# Reading the interface of a minibinder for an ANTAR domain-containing protein

The target is an ANTAR domain-containing protein from Actinomycetes, and the sequence shown may be only one domain of it.

Target sequence: MVSVPDLSKDERWPDFSPAAFKLGARSMLSFQLFVDGDHLGALNLFGDQVGAFDAESERIGGLVAAHAAVAVAGSQQLSQLTQALDTRDLIGQAKGILMERFKISAQEAFVLLSRASSTLNMKLRDVAEELTISGELTVPRNR

Starting minibinder, 64 residues: MVYISLLGKFSLEELIELLREAIRRFRGDEVYVKRRRDGLEVPLYMSREGNNIIITMFFRRFFR

The site on the target includes a strand from His39 to Gly47, a loop from Asp48 to Asp54, and a helical face bearing Ile60, Val64, Ala68 and Val72. Every structure and binding effect described here comes from computation, not measurement. Each variant is made from the current lead, the best design so far, and compared with it. Changes always refer to the binder.

## 1. S5A and T56D

What follows from S5A in the N-terminal loop and T56D in strand 3?

The variant is level with the starting design by the score, so the start remains the current lead. Ala5 cannot keep serine's hydrogen bond to target Ser57. Asp56 stays against target Phe46 and hydrogen-bonds to target Asn44, which threonine merely touched. The pose shifts, and the lost and gained bonds may offset each other.

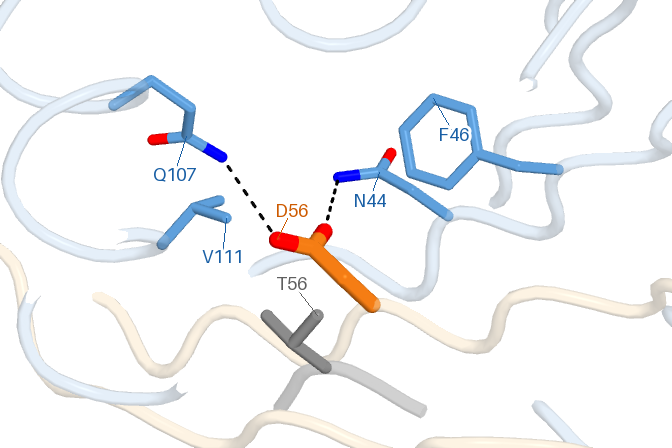
T56D beside target Asn44 and Phe46, with the old side chain gray, the new one orange and target residues blue. Throughout, dashed lines are the polar contacts of just the one model drawn; the discussion ignores those that don't recur across predictions.

## 2. I16V and F59D

How does the binder fare with I16V in helix 1 and F59D in strand 3?

The pair is expected to reduce affinity greatly and is dropped. Val16 still meets target His67. Binder Phe59, however, lay against target Leu45 and Phe53 and made backbone hydrogen bonds to target Phe46 and Asp48; in the shifted pose, aspartate keeps none of this. A charge probably suits this hydrophobic patch poorly.

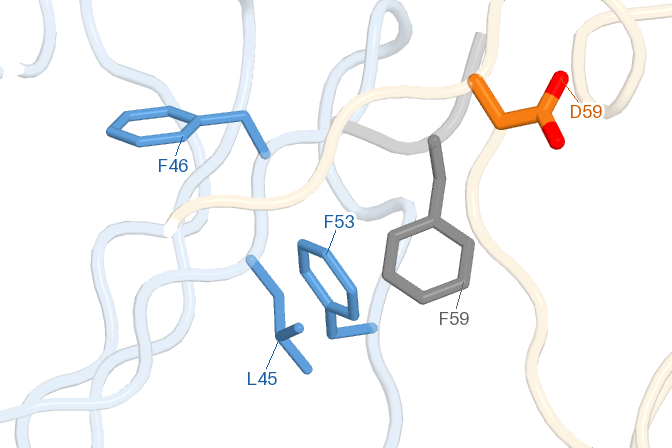
F59D with target Leu45, Phe46 and Phe53.

## 3. L19F and D29E

What happens when L19F in helix 1 accompanies the loop change D29E?

This variant is inferior by the score and is set aside. Binder Leu19 touched target Ala68, while phenylalanine also reaches target Leu43 and Val64, and Glu29 gains target Ala84. Contacts vanish elsewhere, including binder Thr56 with target Asn44. The ring may be too bulky, though neither change is tested alone.

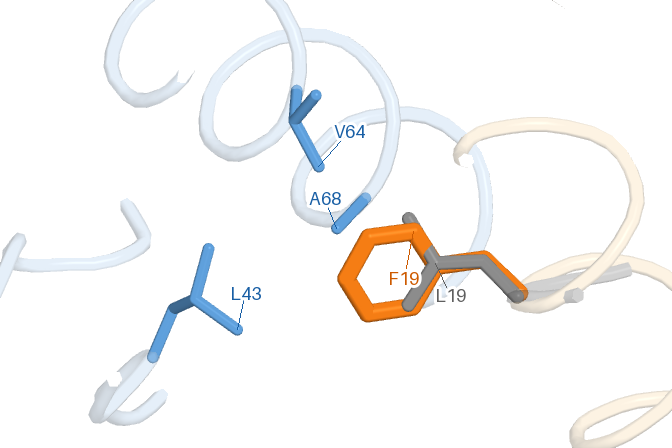
L19F among target Leu43, Val64 and Ala68.

## 4. L6E and R60F

What is the effect of L6E in the N-terminal loop with R60F in strand 3?

Predicted affinity hardly moves, and the current lead stays. Glu6 gives up leucine's backbone bond to target Ala52 and sits near the like-charged target Asp48. Phe60 loses arginine's hydrogen bonds to target Ser118, but removes a positive charge near target Arg115 and spreads over target Gly24, Ala25 and Phe46. Gains and losses plausibly cancel.

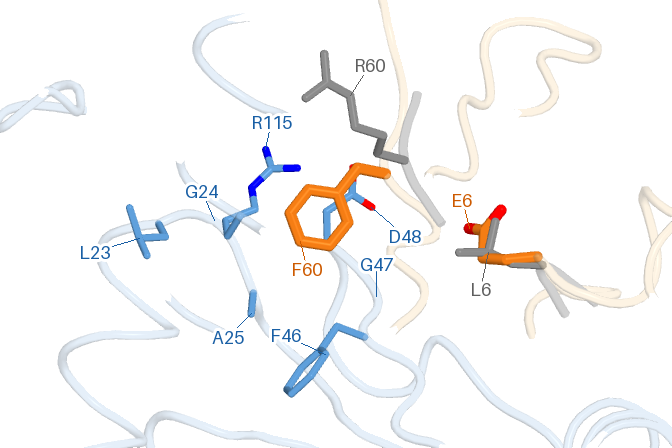
R60F and L6E with target residues including Phe46, Asp48 and Arg115.

## 5. I53Y and F58G

How does strand 3 respond to I53Y and F58G?

By the score, the result is far inferior, and neither change is kept. Tyr53 preserves the backbone bonds to target Leu40 and Ala42 and the contact with Val72, adding target Gln76. Gly58 only grazes target Phe46, whereas phenylalanine covered target Phe46, Ser114 and Arg115. The pose shifts. The missing ring is the likelier cause, although tyrosine may contribute.

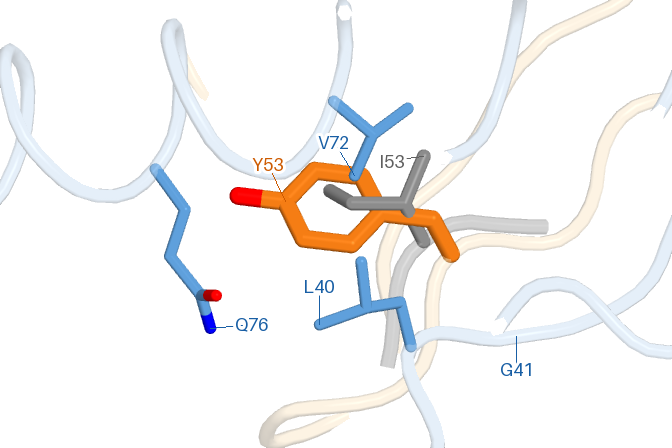
I53Y near target Leu40, Val72 and Gln76.

## 6. L6R and L12D

What comes of two new charges, L6R in the loop and L12D in helix 1?

The variant roughly ties by the score and is not adopted. Arg6 trades its hold on target Ala52 for a salt bridge with target Asp48. Asp12 only brushes target Leu63 and Val64, where leucine rested, and the pose shifts. Either the salt bridge compensates or binder position 12 contributes little.

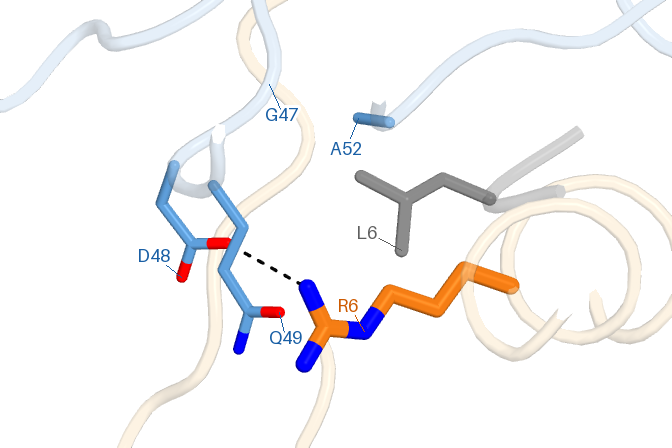
L6R beside target Asp48, Gln49 and Ala52.

## 7. L15H and N52F

Where do L15H in helix 1 and N52F in strand 3 leave the design?

They are expected to reduce affinity, so both are discarded. Phe52 extends asparagine's contact with target Gly41 to target His39 and Leu40, and His15 touches target Val64 as leucine did. The contacts do not explain the decline, though polar histidine may be a poorer partner for valine.

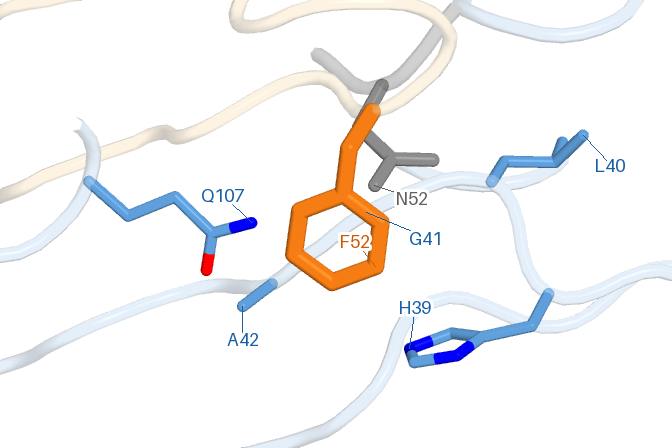
N52F along target His39, Leu40 and Gly41.

## 8. L12I and F59W

What results from L12I in helix 1 together with F59W in strand 3?

The variant is far inferior by the score and goes no further. It cannot be placed reliably on the target, so its contacts are unknown. Since binder position 12 tolerated even aspartate, suspicion falls on tryptophan, which may not fit where phenylalanine met target Leu45 and Phe53.

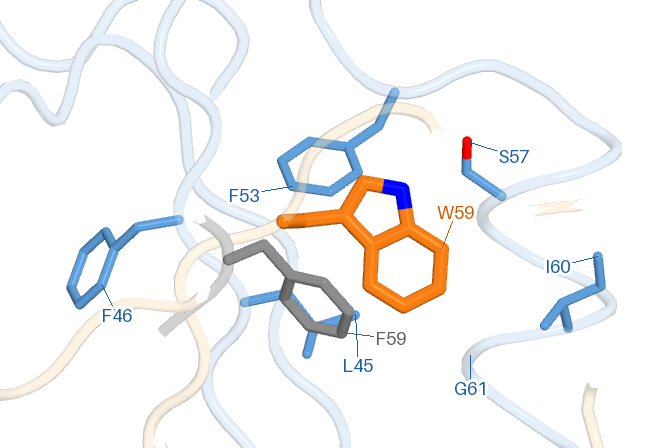
F59W with target Leu45, Phe53, Ser57 and Ile60.

## 9. I23M and M46F

How do I23M in helix 1 and M46F in strand 2 compare with the current lead?

Reduced affinity is expected, and the current lead stands. Met23 keeps isoleucine's contact with target Ala71 and adds target Val72, while Phe46 leans on target Leu78 just as methionine did. Both positions stay hydrophobic, and the contacts offer no clear reason for the result.

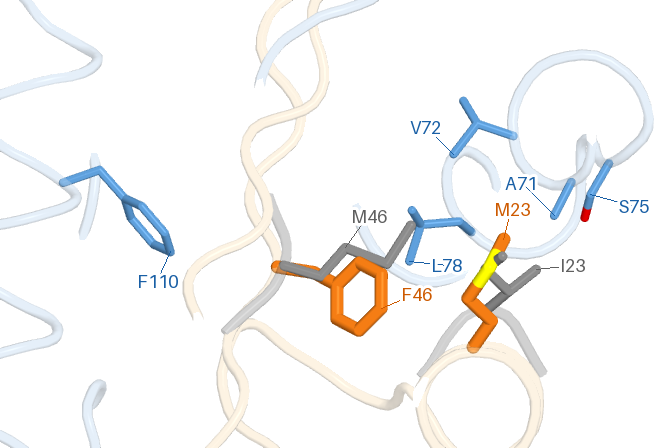
I23M and M46F with target Ala71, Val72 and Leu78.

## 10. M1S and L7M

What do M1S and L7M do in the N-terminal loop?

This variant is superior by the score and becomes the current lead. Binder position 1 has no lasting target contact before or after. Met7 retains leucine's contacts with target Leu45, Ser57 and Ile60 and adds target Phe53. As the pose shifts, binder Phe58 gains target Gly24, Ala25 and Gly47, while binder Glu30 leaves target Ile91 and Leu124. Flexible methionine may ease this adjustment, but the credit belongs to the pair.

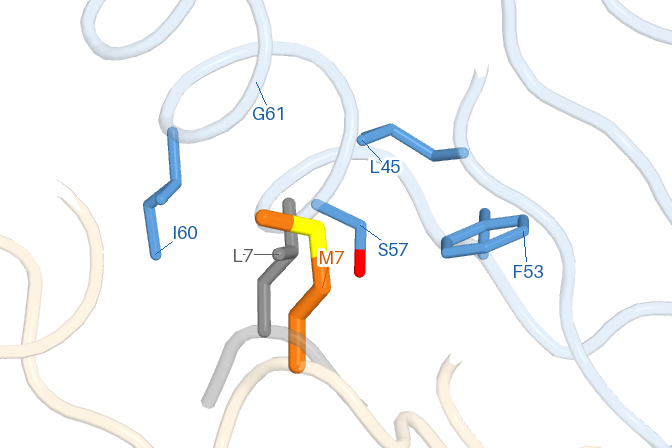
L7M among target Leu45, Phe53, Ser57 and Ile60.

## 11. Y3F and I53V

What happens with Y3F in the loop and I53V in strand 3?

Expected affinity is about the same, so neither is carried forward. Phe3 meets target Phe53 in place of target Val50 and Gly51. Val53, one carbon smaller than isoleucine, keeps the backbone bonds to target Leu40 and Ala42 and still reaches target Val72, which may explain the tolerance.

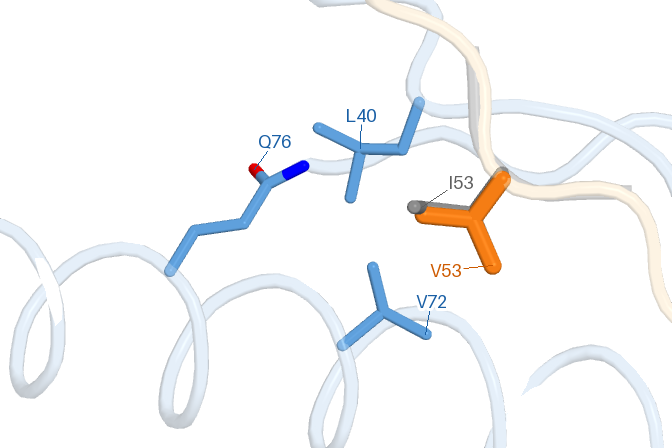
I53V near target Leu40, Val72 and Gln76.

## 12. M7V and L19F

How does the loop change M7V combine with L19F in helix 1?

The combination is expected to reduce affinity sharply and is rejected. Val7 loses all of methionine's steady contacts, and Phe19 again reaches beyond target Ala68 to Leu43 and Val64. The pose shifts, and binder Phe58 loses its recent gains. Both variants carrying L19F have fared poorly, which suggests crowding, though valine may add to the cost.

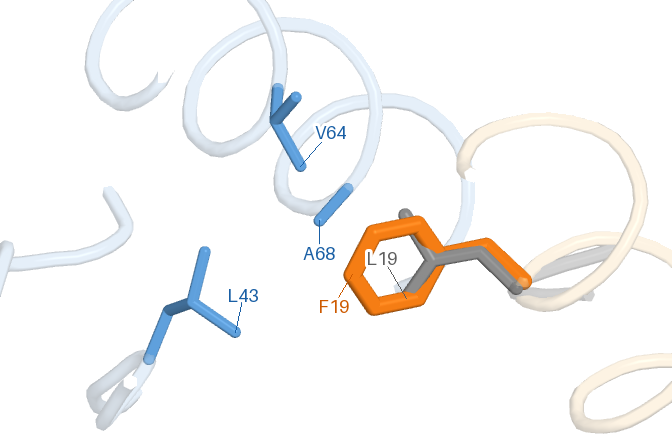
L19F with target Leu43, Val64 and Ala68, the old binder laid onto the new pose.

## 13. M7P and R37K

What about M7P in the loop with R37K in strand 1?

By the score it is comparable to the current lead, which is retained. Of methionine's partners, Pro7 keeps only target Ile60. Binder position 37 makes no lasting target contact with either side chain. Extensive packing from binder position 7 therefore appears dispensable.

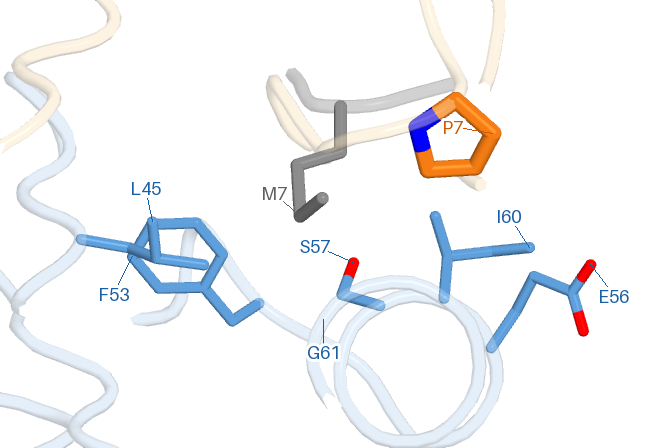
M7P with target Leu45, Phe53 and Ile60.

## 14. I53V and I55L

What do I53V and I55L, both in strand 3, bring about?

The variant is far inferior by the score and is abandoned. Both positions keep their backbone bonds, and Leu55 touches target Leu33 as well as Leu43, but binder Phe58 loses target Gly24 and Ala25. Because I53V was tolerated in variant 11, I55L is the likelier cause. Isoleucine's branching next to the backbone favors strands and may fit better here.

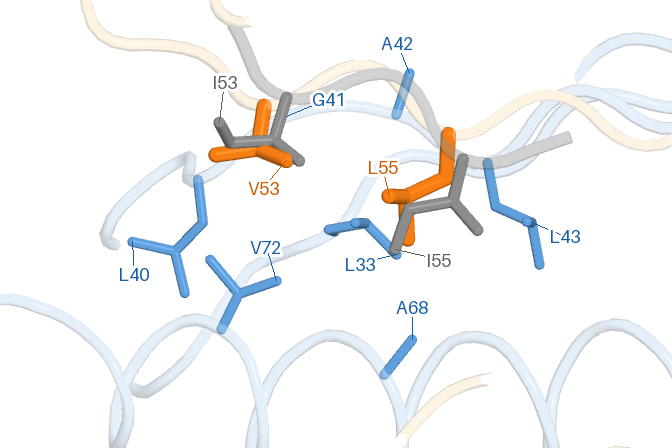
I55L and I53V with target Leu33, Leu43 and Val72, the old binder laid onto the new pose.

## 15. L12I and F59V

How does the design respond to L12I in helix 1 with F59V in strand 3?

These changes are expected to reduce affinity and are not kept. The pose shifts, and binder position 12 moves from target Leu63 to Ile60. Val59 retains target Phe53 and the backbone bond to target Phe46, but loses target Leu45 and the bond to Asp48. Valine seems too short to replace the ring.

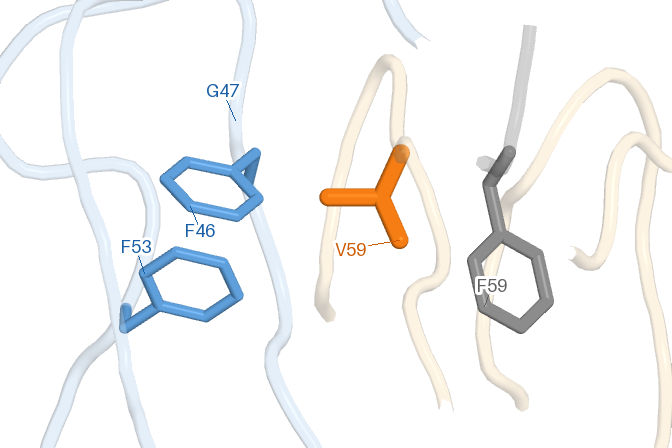
F59V with target Phe46, Gly47 and Phe53, the old binder laid onto the new pose.

## 16. Y3P and I4P

What follows from two prolines, Y3P and I4P, near the N-terminus?

Predicted affinity is essentially unchanged, as is the current lead. Binder Tyr3 rested on target Val50 and Gly51, and Ile4 skimmed target Gln49 and Ala52. Neither proline holds a contact, though binder Ser5 gains a hydrogen bond to the backbone of target Ala52. The lost contacts seem minor or replaceable.

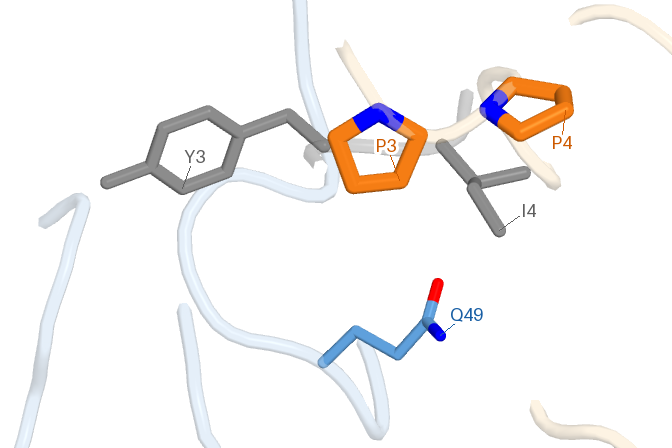
Y3P and I4P near target Gln49, the old binder laid onto the new pose.

## 17. Y3K and L15K

What do two lysines, Y3K in the loop and L15K in helix 1, do?

The result is inferior by the score, and both are dropped. Lys3 loses target Val50 and scarcely reaches Gly51. Lys15 keeps leucine's contact with target Val64 and adds target Ile60. As binder position 3 tolerated other replacements, a charge against these hydrophobic residues is the more plausible problem.

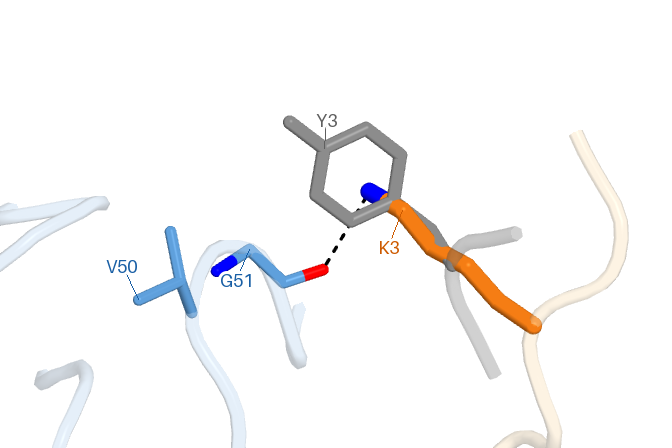
Y3K beside target Val50 and Gly51.

## 18. L6K and G8H

How do L6K and G8H in the N-terminal loop affect the design?

They are expected to enhance affinity, and the variant becomes the current lead. Lys6 gives up leucine's contact with target Ala52 and lightly touches target Asp54. His8 hydrogen-bonds to target Asp48, where glycine had no partner. Binder Ile4 gains target Leu45, Ile60 and a backbone hydrogen bond to Ser57, while binder Tyr3 and Met7 lose contacts. Polar side chains may suit this acidic target loop, though neither change is isolated.

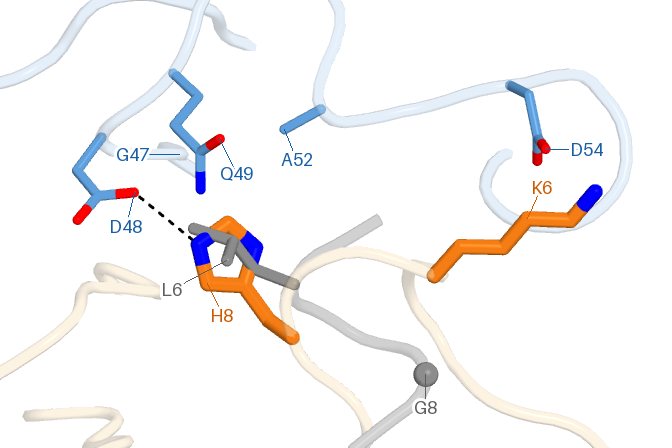
L6K and G8H with target Asp48, Ala52 and Asp54, the old binder laid onto the new pose.

## What this target wants from a binder

The best design overall is variant 18, which carries M1S, L6K, L7M and G8H and is far superior to the start by the score.

Final sequence: SVYISKMHKFSLEELIELLREAIRRFRGDEVYVKRRRDGLEVPLYMSREGNNIIITMFFRRFFR

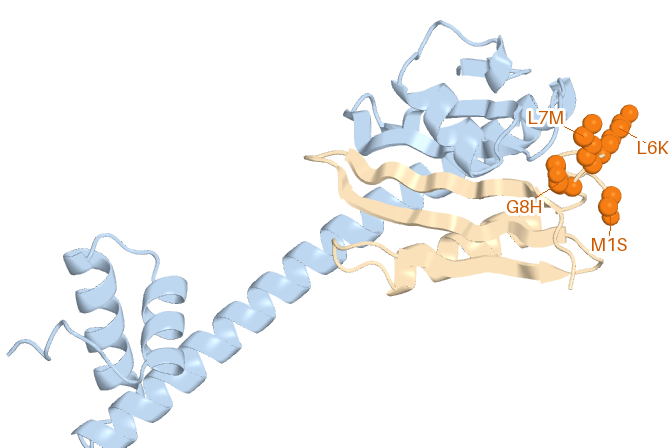
The final complex, with the target pale blue, the binder pale orange and side chains that differ from the start as orange spheres.

The predictions favor a binder strand that pairs with the target backbone from Leu40 to Asp48 through binder positions 53, 55, 57 and 59. They prefer isoleucine or valine at 53, apparently isoleucine at 55, and phenylalanine at 58 and 59; Met57 was never varied. Position 59 has the most evidence, since variants with a charged, larger or smaller residue there were all inferior.

Against the target helix, the predictions favor keeping binder Leu15 on target Val64 and binder Leu19 on target Ala68. The binder's N-terminal loop is more forgiving and holds every retained change, ending with Ile4 on the hydrophobic patch and His8 bonded to target Asp48.

The changes to avoid appear to be polar or charged residues at binder position 15, an aromatic ring at 19, leucine at 55 and replacement of either Phe58 or Phe59. These are inferences from paired changes, and extra contacts alone did not reliably raise predicted affinity.